# Design review: a minibinder against a Streptomyces CGA synthase-related protein

Target, a CGA synthase-related protein from Streptomyces (possibly one domain of it): MAVLSRCTEDPGAPARGHVLLVDEPRLLDASTARRRIAGHLTELDVSYPTAPSTPDVALVCDAPEAAARLSGQGVPVVYLHCRHRATELPAVPAVTRLVQRPDWLSERPTSSQQPLNAVQLLAPRRLTRNRSRSGCLVLVSAYEADDAERADFTDTFLRPAAAEAVHRTGHCDVVCDTGFTAVRKALGPVAGVRVHRAADVDFDALHAAAETFLASPTLTAVSLAWARNAPLTLLPPLGPDQRDLADRLRRLVPIEVAEDARRPAVWTPHPGPWGPLEPDDDDRREAQRIARRVRQLALVPTAF

Starting design, an 80-residue minibinder: MEELLKEERLYEAKIRQLKAVIFILKANYDEAEKMEDKDEKSETLDNIAADIKFFKKELQKSERDLAAVRKAIAEERAKQ

The two are predicted to dock like this:
């Protein structure tokens, strides 16, 4: 950063930007976006909402009430709509509003407020998979489902799918954003299955190590497979936004939704489904670009 | 009327923040032109230029929105 942005009220110390990171922790796409951008916020002081702070800038991922509060306090907000929405995006006060929406996925972008800046899918930092891969990763987003829907999905699809994954690949890691305790309890009888909270595990590393990948129709799942040019099988959608995304993906690329985990097609996905949509190097740098812009705002001197 | 005045203040703050970041980016561009490593210099200048362009677009949009809010305020006052 240039010297001119280093104005400080403590004359003996260099200026450091302070970034507050806010997400919705039970929403896979929001926590993923926060983490991927945070990994590029080097040389800044980073804080989270668990403690009082007076930040220079806030990155707010799918948390509109936090954005409104911070904007009202005079904090510059970079707001990111992280998840796929079938419906119009809500208005949010922010210095800039970004939406994770690659051109090839966008159908009819709409905003009831300010023009939105569409950004690319946020790629993982590591763009390759391990040479030797084993087991299955199942990435579940149940944020949009209520308790009954989650229980039904867990009992009728997820548990049989995890058992089949162990049978076919040797072991299964199940990662979930919502309902972890209930999922772990329901899957406990299935030998070879480990259940993780999305917030507590490096599922980008699990994906790199996995032979097979099944995932809820989410931008997180798409970003992993797309950025790494890897196969993807979709889990049955949980909610209208997931259903809409699954429908769009099926029209664009040879990706299937697993209706029955015992079907061989679930376990033999198209090996390179992204074809004409394969990302270039610039497509894979969106998290870096967003972080750079957050840094720019964090280092601007406070007006008197 | 109260909501319009609040909106006006939010846009005014946003515009100040955008003008400040653009000013600093222009100064950073001039400083980066002094770099010795040609590859690092080129990448740095490209990034700064892209960020200036990005924030200028945000500023232009915000100025239009503020003008619209101020017009609405003036219209509301004229109803007196």
């Amino acid at each position: 950063m240039a010297v001119l942005s280093r104005c400080t009220e403590d004359p003996g110390a260099p200026a450091r930007g302070h970034v507050l990171l806010v997400d919705e922790p039970r929403l896979l796409d929001a926590s993923t976006a926060r983490r991927r951008i945070a990994g590029h916020l080097t040389e800044l002081d980073v804080s989270y909402p668990t403690a009082p702070s007076t930040p220079d800038v806030a990155l707010v991922c799918d948390a509109p009430e936090a954005a409104a509060r911070l904007s009202g306090q005079g904090v510059p907000v970079v707001y990111l709509h992280c998840r796929h929405r079938a419906t119009e995006l809500p208005a949010v006060p922010a210095v800039t509003r970004l939406v994770q929406r690659p051109d090839w996925l966008s159908e009819r972008p709409t905003s009831s407020q300010q023009p939105l800046n569409a950004v690319q899918l946020l790629a993982p930092r590591r763009l390759t998979r391990n040479r030797s891969r084993s087991g299955c990763l199942v990435l579940v987003s149940a944020y949009e489902a209520d308790d009954a829907e989650r229980a039904d999905f867990t009992d009728t699809f997820l548990r049989p799918a995890a058992a089949e994954a162990v049978h076919r690949t040797g072991h299964c890691d199940v990662v979930c954003d919502t309902g972890f305790t209930a999922v772990r309890k329901a899957l406990g009888p299935v030998a070879g299955v480990r259940v993780h909270r999305a917030a507590d595990v490096d599922f980008d590393a699990l994906h790199a190590a996995a032979e097979t990948f099944l995932a809820s129709p989410t931008l997180t799942a798409v970003s992993l497979a797309w950025a790494r040019n890897a196969p993807l099988t979709l889990l049955p959608p949980l909610g209208p936004d997931q259903r809409d995304l699954a429908d769009r993906l099926r029209r664009l690329v040879p990706i299937e939704v697993a209706e029955d985990a015992r079907r061989p097609a679930v376990w033999t996905p198209h090996p390179g489904p992204w074809g004409p949509l394969e990302p270039d190097d610039d497509d894979r740098r969106e998290a870096q670009r967003i972080a750079r812009r957050v840094r720019q705002l964090a280092l601007v001197p406070t007006a008197f | 009327m109260e909501e319009l005045l609040k909106e006006e203040r939010l846009y005014e703050a946003k515009i100040r923040q955008l003008k400040a970041v653009i000013f600093i980016l222009k100064a950073n561009y001039d400083e980066a032109e002094k770099m010795e490593d040609k590859d690092e210099k080129s990448e740095t200048l490209d990034n700064i230029a892209a960020d200036i362009k990005f924030f200028k677009k945000e500023l232009q949009k915000s100025e239009r929105d503020l003008a619209a809010v101020r017009k609405a305020i003036a219209e509301e006052r004229a109803k007196q």

The site combined a largely nonpolar stretch of the target (Pro76, Val95, Leu297, Val300) with a basic patch (Arg292, Arg293). The starting binder's first helix lay along the nonpolar stretch, while its second faced the arginines and target Thr96, Leu98 and Asn117. All structures and binding effects described here were computed, not measured.

## Val21 to Ile and Asp51 to Trp

Changing binder Val21 to Ile and Asp51 to Trp was predicted to diminish binding greatly, and the starting design was retained. Val21 had rested against target Gln296, Leu297 and Val300, while Asp51 formed salt bridges with target Arg292 and Arg293. The mutant could not be placed reliably. Trading a carboxylate for a bulky neutral ring plausibly hurt, though the larger isoleucine may have contributed.

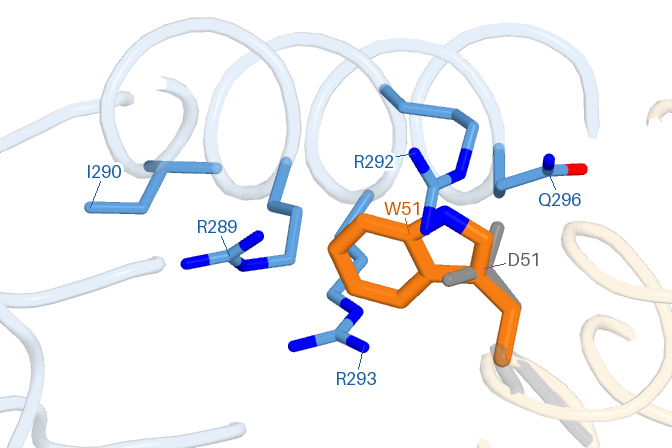
Binder Asp51 to Trp, overlaid on the earlier pose near target Arg292 and Arg293, with the old side chain gray, the new one orange and target residues blue. Throughout, dashed lines are the polar contacts of just the one model drawn; a bond that most other predictions lack is treated as absent in the text.

## Ala20 to Gly and Asp30 to Ala

Mutating Ala20 to Gly and Asp30 to Ala in the binder's first helix was computed to be favorable, and both were carried forward. Position 20 only grazed target Val300 before and after, and position 30 made no lasting contact. Binder Gln17 gained packing with target Leu297 and Val300 and a hydrogen bond to the Leu297 backbone, while binder Leu18 left target Val95. The helix may have settled differently, but neither mutation could be credited alone.

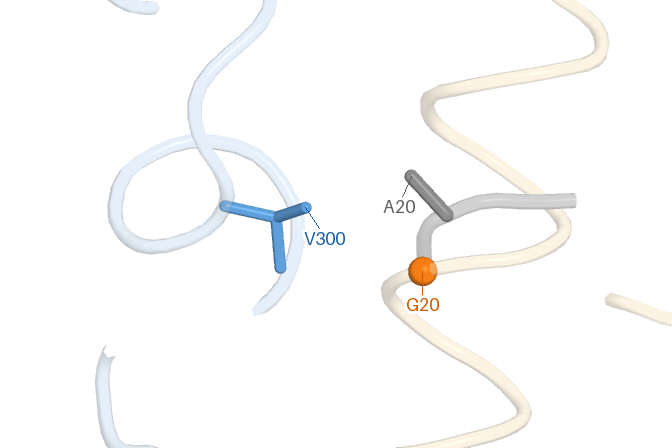
Binder Ala20 to Gly beside target Val300.

## Leu10 to Trp

Replacing binder Leu10 with Trp was expected to enhance affinity, making this mutant the best design so far. The leucine, early in the first helix, had merely brushed target Ser71. Tryptophan lay against target Pro93, Ala94 and Phe304, and binder Lys14 also met Phe304, although binder Asn28 lost contact with target Val3. The broad indole ring probably covered nonpolar surface beyond leucine's reach.

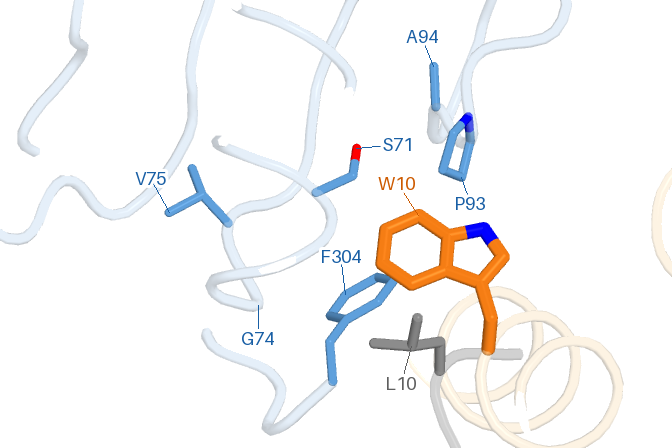
Binder Leu10 to Trp with target Ser71, Pro93, Ala94 and Phe304.

## Glu7 to Ala and Ile24 to Asn

Binder Glu7 to Ala and Ile24 to Asn together brought a predicted gain, and both were kept. Position 7 had no stable contact either way. Ile24 had skimmed target Val300, and Asn24 lightly touched target Gln296 and Leu299 as well. Binder Trp10 lost target Pro93, and binder Lys14 lost its hydrogen bond to the target Ala94 backbone. These contacts did not explain the improvement.

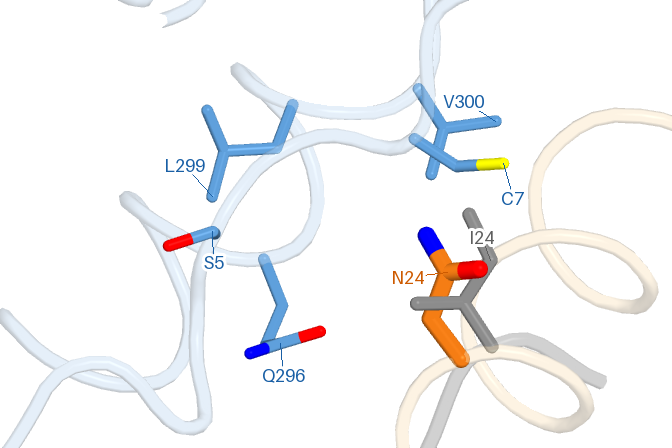
Binder Ile24 to Asn near target Gln296, Leu299 and Val300.

## Asn47 to Tyr and Phe55 to Asn

In the binder's second helix, Asn47 to Tyr with Phe55 to Asn gave a large predicted loss and was discarded. Asn47 had leaned on target Arg292, and Phe55 on target Arg293, Gln296 and Leu297. No dependable binding mode emerged. A small amide may have failed to replace the phenyl ring's packing, or tyrosine may have crowded the arginine.

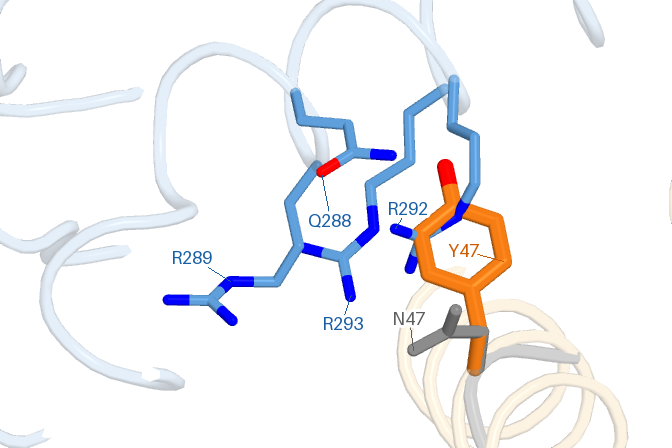
Binder Asn47 to Tyr, overlaid on the earlier pose near target Arg289 and Arg292.

## Phe54 to Gln

On its own, binder Phe54 to Gln was expected to reduce affinity sharply, so the phenylalanine stayed. Its ring had nestled among target Thr96, Leu98, Asn117 and Arg293, and without it the binder had no well-defined placement. A flexible polar side chain apparently could not substitute for that flat hydrophobic surface.

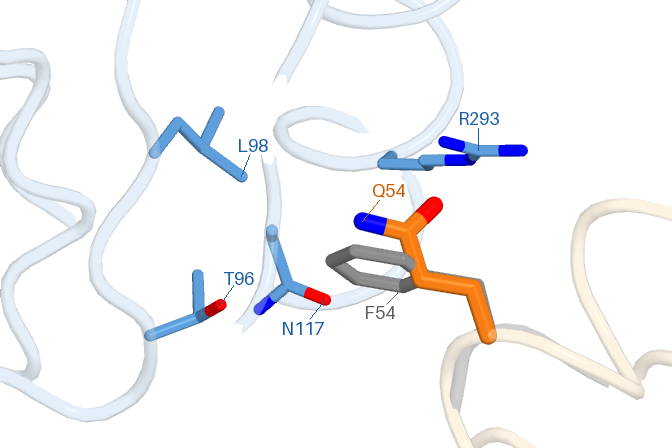
Binder Phe54 to Gln, overlaid on the earlier pose among target Thr96, Leu98, Asn117 and Arg293.

## Asn24 to Leu and Asp51 to Gln

Combining binder Asn24 to Leu with Asp51 to Gln was computed to be highly unfavorable, and neither was adopted. The mutant's position on the target was uncertain. Since Asn24 had made only glancing contacts, the likelier cause was that neutral glutamine could not form salt bridges with target Arg292 and Arg293.

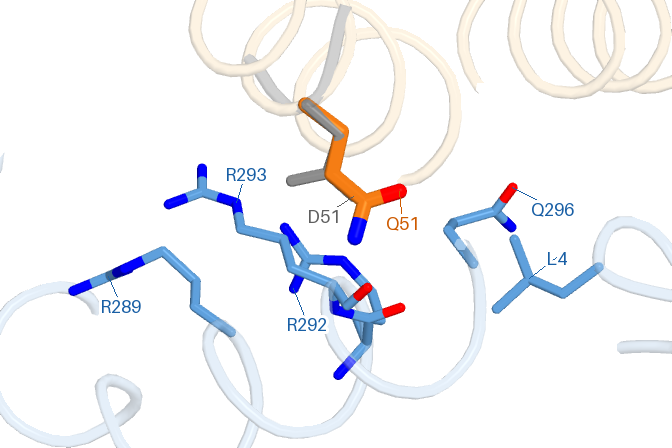
Binder Asp51 to Gln, overlaid on the earlier pose near target Arg292 and Arg293.

## Ala13 to Gly and Asp51 to Glu

Binder Ala13 to Gly plus Asp51 to Glu was expected to hurt badly and was dropped. No convincing complex was obtained, even though the negative charge was preserved. Glutamate's extra methylene may have misaligned it with the target arginines. Alternatively, glycine may have loosened the first helix and removed the contact Ala13 made with target Phe304.

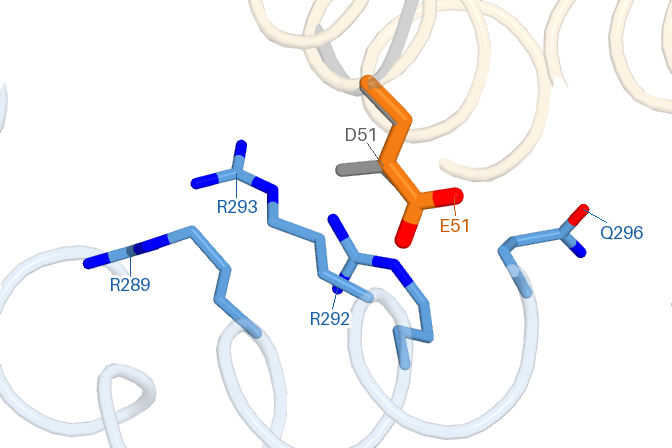
Binder Asp51 to Glu, overlaid on the earlier pose beside target Arg292 and Arg293.

## Gln17 to Tyr and Thr44 to Ala

Changing binder Gln17 to Tyr and Thr44 to Ala left predicted binding about the same, and the best design so far stood. Tyrosine added packing with target Val95 and Pro301 and kept the hydrogen bond to the target backbone at Leu297, but not at Val300. Binder Val21 lost target Gln296 and Leu297, among other shifts, so gains and losses may have cancelled. Position 44 made no steady contact.

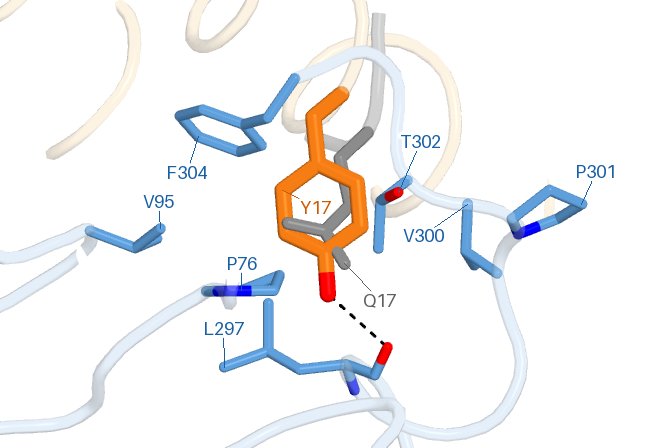
Binder Gln17 to Tyr among target Val95, Leu297, Val300 and Pro301.

## Glu43 to Lys

Reversing a charge with binder Glu43 to Lys was computed to be roughly neutral, and glutamate was retained. A salt bridge with target Arg285 gave way to neighboring positive charges. That pairing apparently mattered little, perhaps because water screened these flexible side chains.

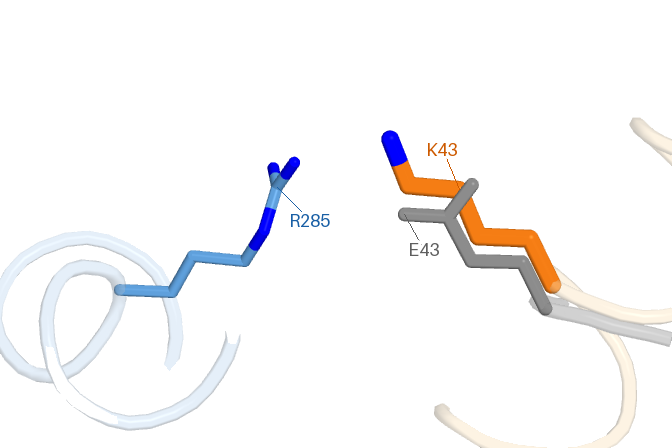
Binder Glu43 to Lys beside target Arg285.

## Ala50 to Thr

Binder Ala50 to Thr made no appreciable difference to predicted affinity and was not kept. Both side chains only brushed target Arg293 from the second helix, suggesting that threonine's added bulk and hydroxyl found nothing to engage.

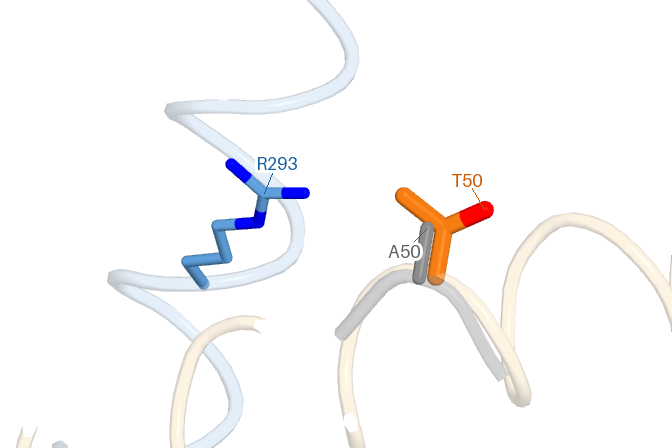
Binder Ala50 to Thr beside target Arg293.

## Asn28 to Tyr and Asp51 to Leu

Pairing binder Asn28 to Tyr with Asp51 to Leu produced a steep predicted loss, and the mutant was set aside. It had no reliable bound arrangement. Asn28 had scarcely met target Gln296, whereas leucine removed the charge facing target Arg292 and Arg293. Losing aspartate was again the likelier cause, although crowding by tyrosine could not be excluded.

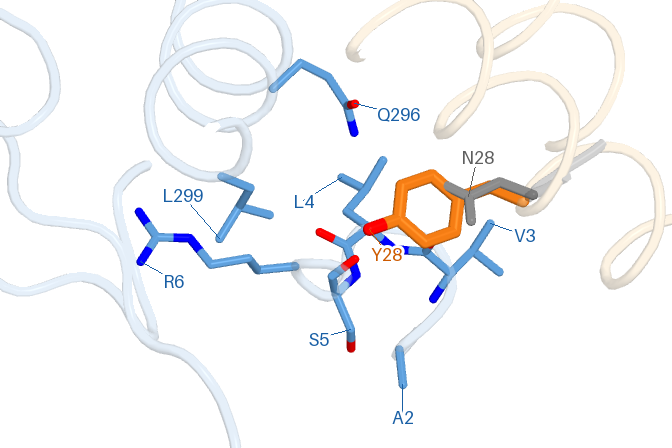
Binder Asn28 to Tyr, overlaid on the earlier pose near target Val3, Gln296 and Leu299.

## Lys14 to Pro

Binder Lys14 to Pro was predicted to diminish binding, and lysine stayed. It had lain against target Val95 and Phe304 and hydrogen-bonded to the Val95 backbone. Proline met target Pro93 and Ala94 instead, and the binder shifted: its Trp10 and Ala13 left target Phe304, and its Arg16 lost a hydrogen bond to the target Ala303 backbone. Proline cannot donate a hydrogen bond and probably distorted the helix, outweighing contacts gained elsewhere.

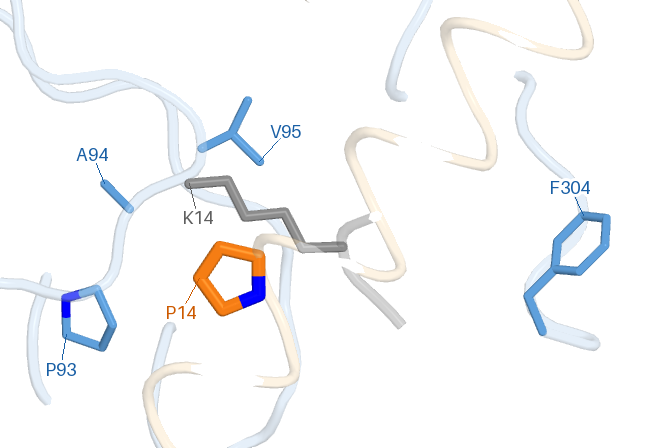
Binder Lys14 to Pro with target Pro93, Ala94, Val95 and Phe304.

## Leu25 to Gln

Swapping binder Leu25 to Gln was expected neither to help nor to hurt, and leucine remained. Either residue rested against target Gln296, so this first-helix contact seemed not to require a hydrophobic side chain.

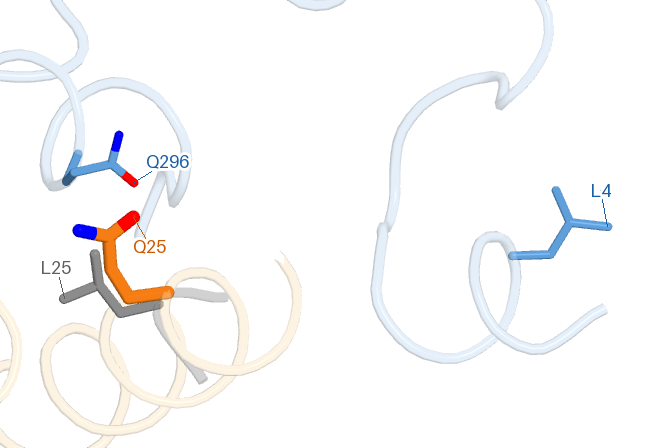
Binder Leu25 to Gln near target Leu4 and Gln296.

## Ala50 to Gln

With binder Ala50 changed to Gln, computed binding was essentially unchanged, and alanine was kept. The longer side chain reached target Asp282, Arg289 and Arg292 as well as Arg293, but these touches were presumably too light to matter.

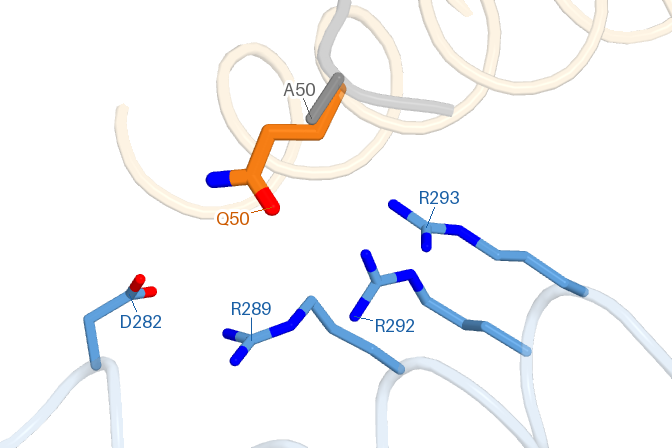
Binder Ala50 to Gln with target Asp282, Arg289, Arg292 and Arg293.

## Thr44 to Ser and Phe54 to Leu

Binder Thr44 to Ser with Phe54 to Leu was expected to reduce affinity severely and was not adopted. Position 44 still made no lasting contact. Leu54 held on to target Asn117 and Arg293 but lost Thr96 and Leu98, and new first-helix contacts did not compensate. Together with the glutamine result at position 54, this suggested that the ring's size and shape mattered beyond hydrophobicity alone.

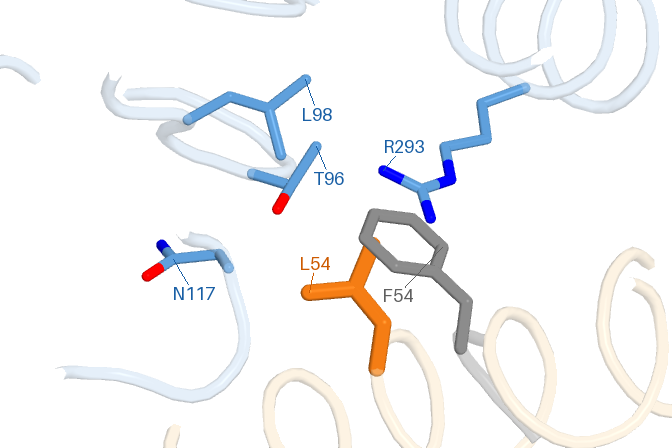
Binder Phe54 to Leu among target Thr96, Leu98, Asn117 and Arg293.

## The final design and the target's preferences

Best design overall: MEELLKAERWYEAKIRQLKGVIFNLKANYAEAEKMEDKDEKSETLDNIAADIKFFKKELQKSERDLAAVRKAIAEERAKQ

It carried Glu7 to Ala, Leu10 to Trp, Ala20 to Gly, Ile24 to Asn and Asp30 to Ala. It was predicted to bind far better than the starting design, with a confidently modelled interface.

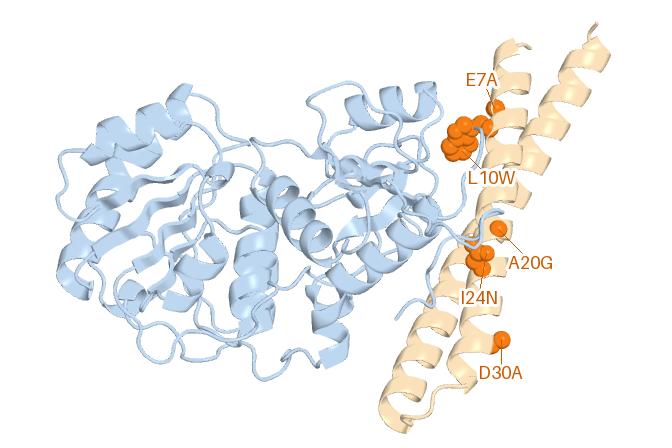
The final complex, with the target pale blue, the binder pale orange and side chains that differ from the start as orange spheres.

On the binder's second helix, the predictions favored phenylalanine at position 54, spanning target Thr96, Leu98, Asn117 and Arg293, and aspartate at 51, facing target Arg292 and Arg293. Every mutant lacking Asp51 fared far worse, though each carried another mutation. The case for keeping binder Asn47 and Phe55 rested on one double mutant. Binder Glu58, hydrogen-bonded to target Thr96 and Asn117, went untested.

On the binder's first helix, the predictions favored a large aromatic at position 10, against target Ala94 and Phe304. Binder Lys14, Arg16 and Gln17 supplied hydrogen bonds to the target backbone, while Ala13 and Val21 supplied compact nonpolar packing. Binder positions 17, 25, 43, 44 and 50 tolerated the substitutions tried without predicted benefit. The changes to avoid, on this computed evidence, were proline at 14, loss of the ring at 54 and, probably, any replacement of Asp51.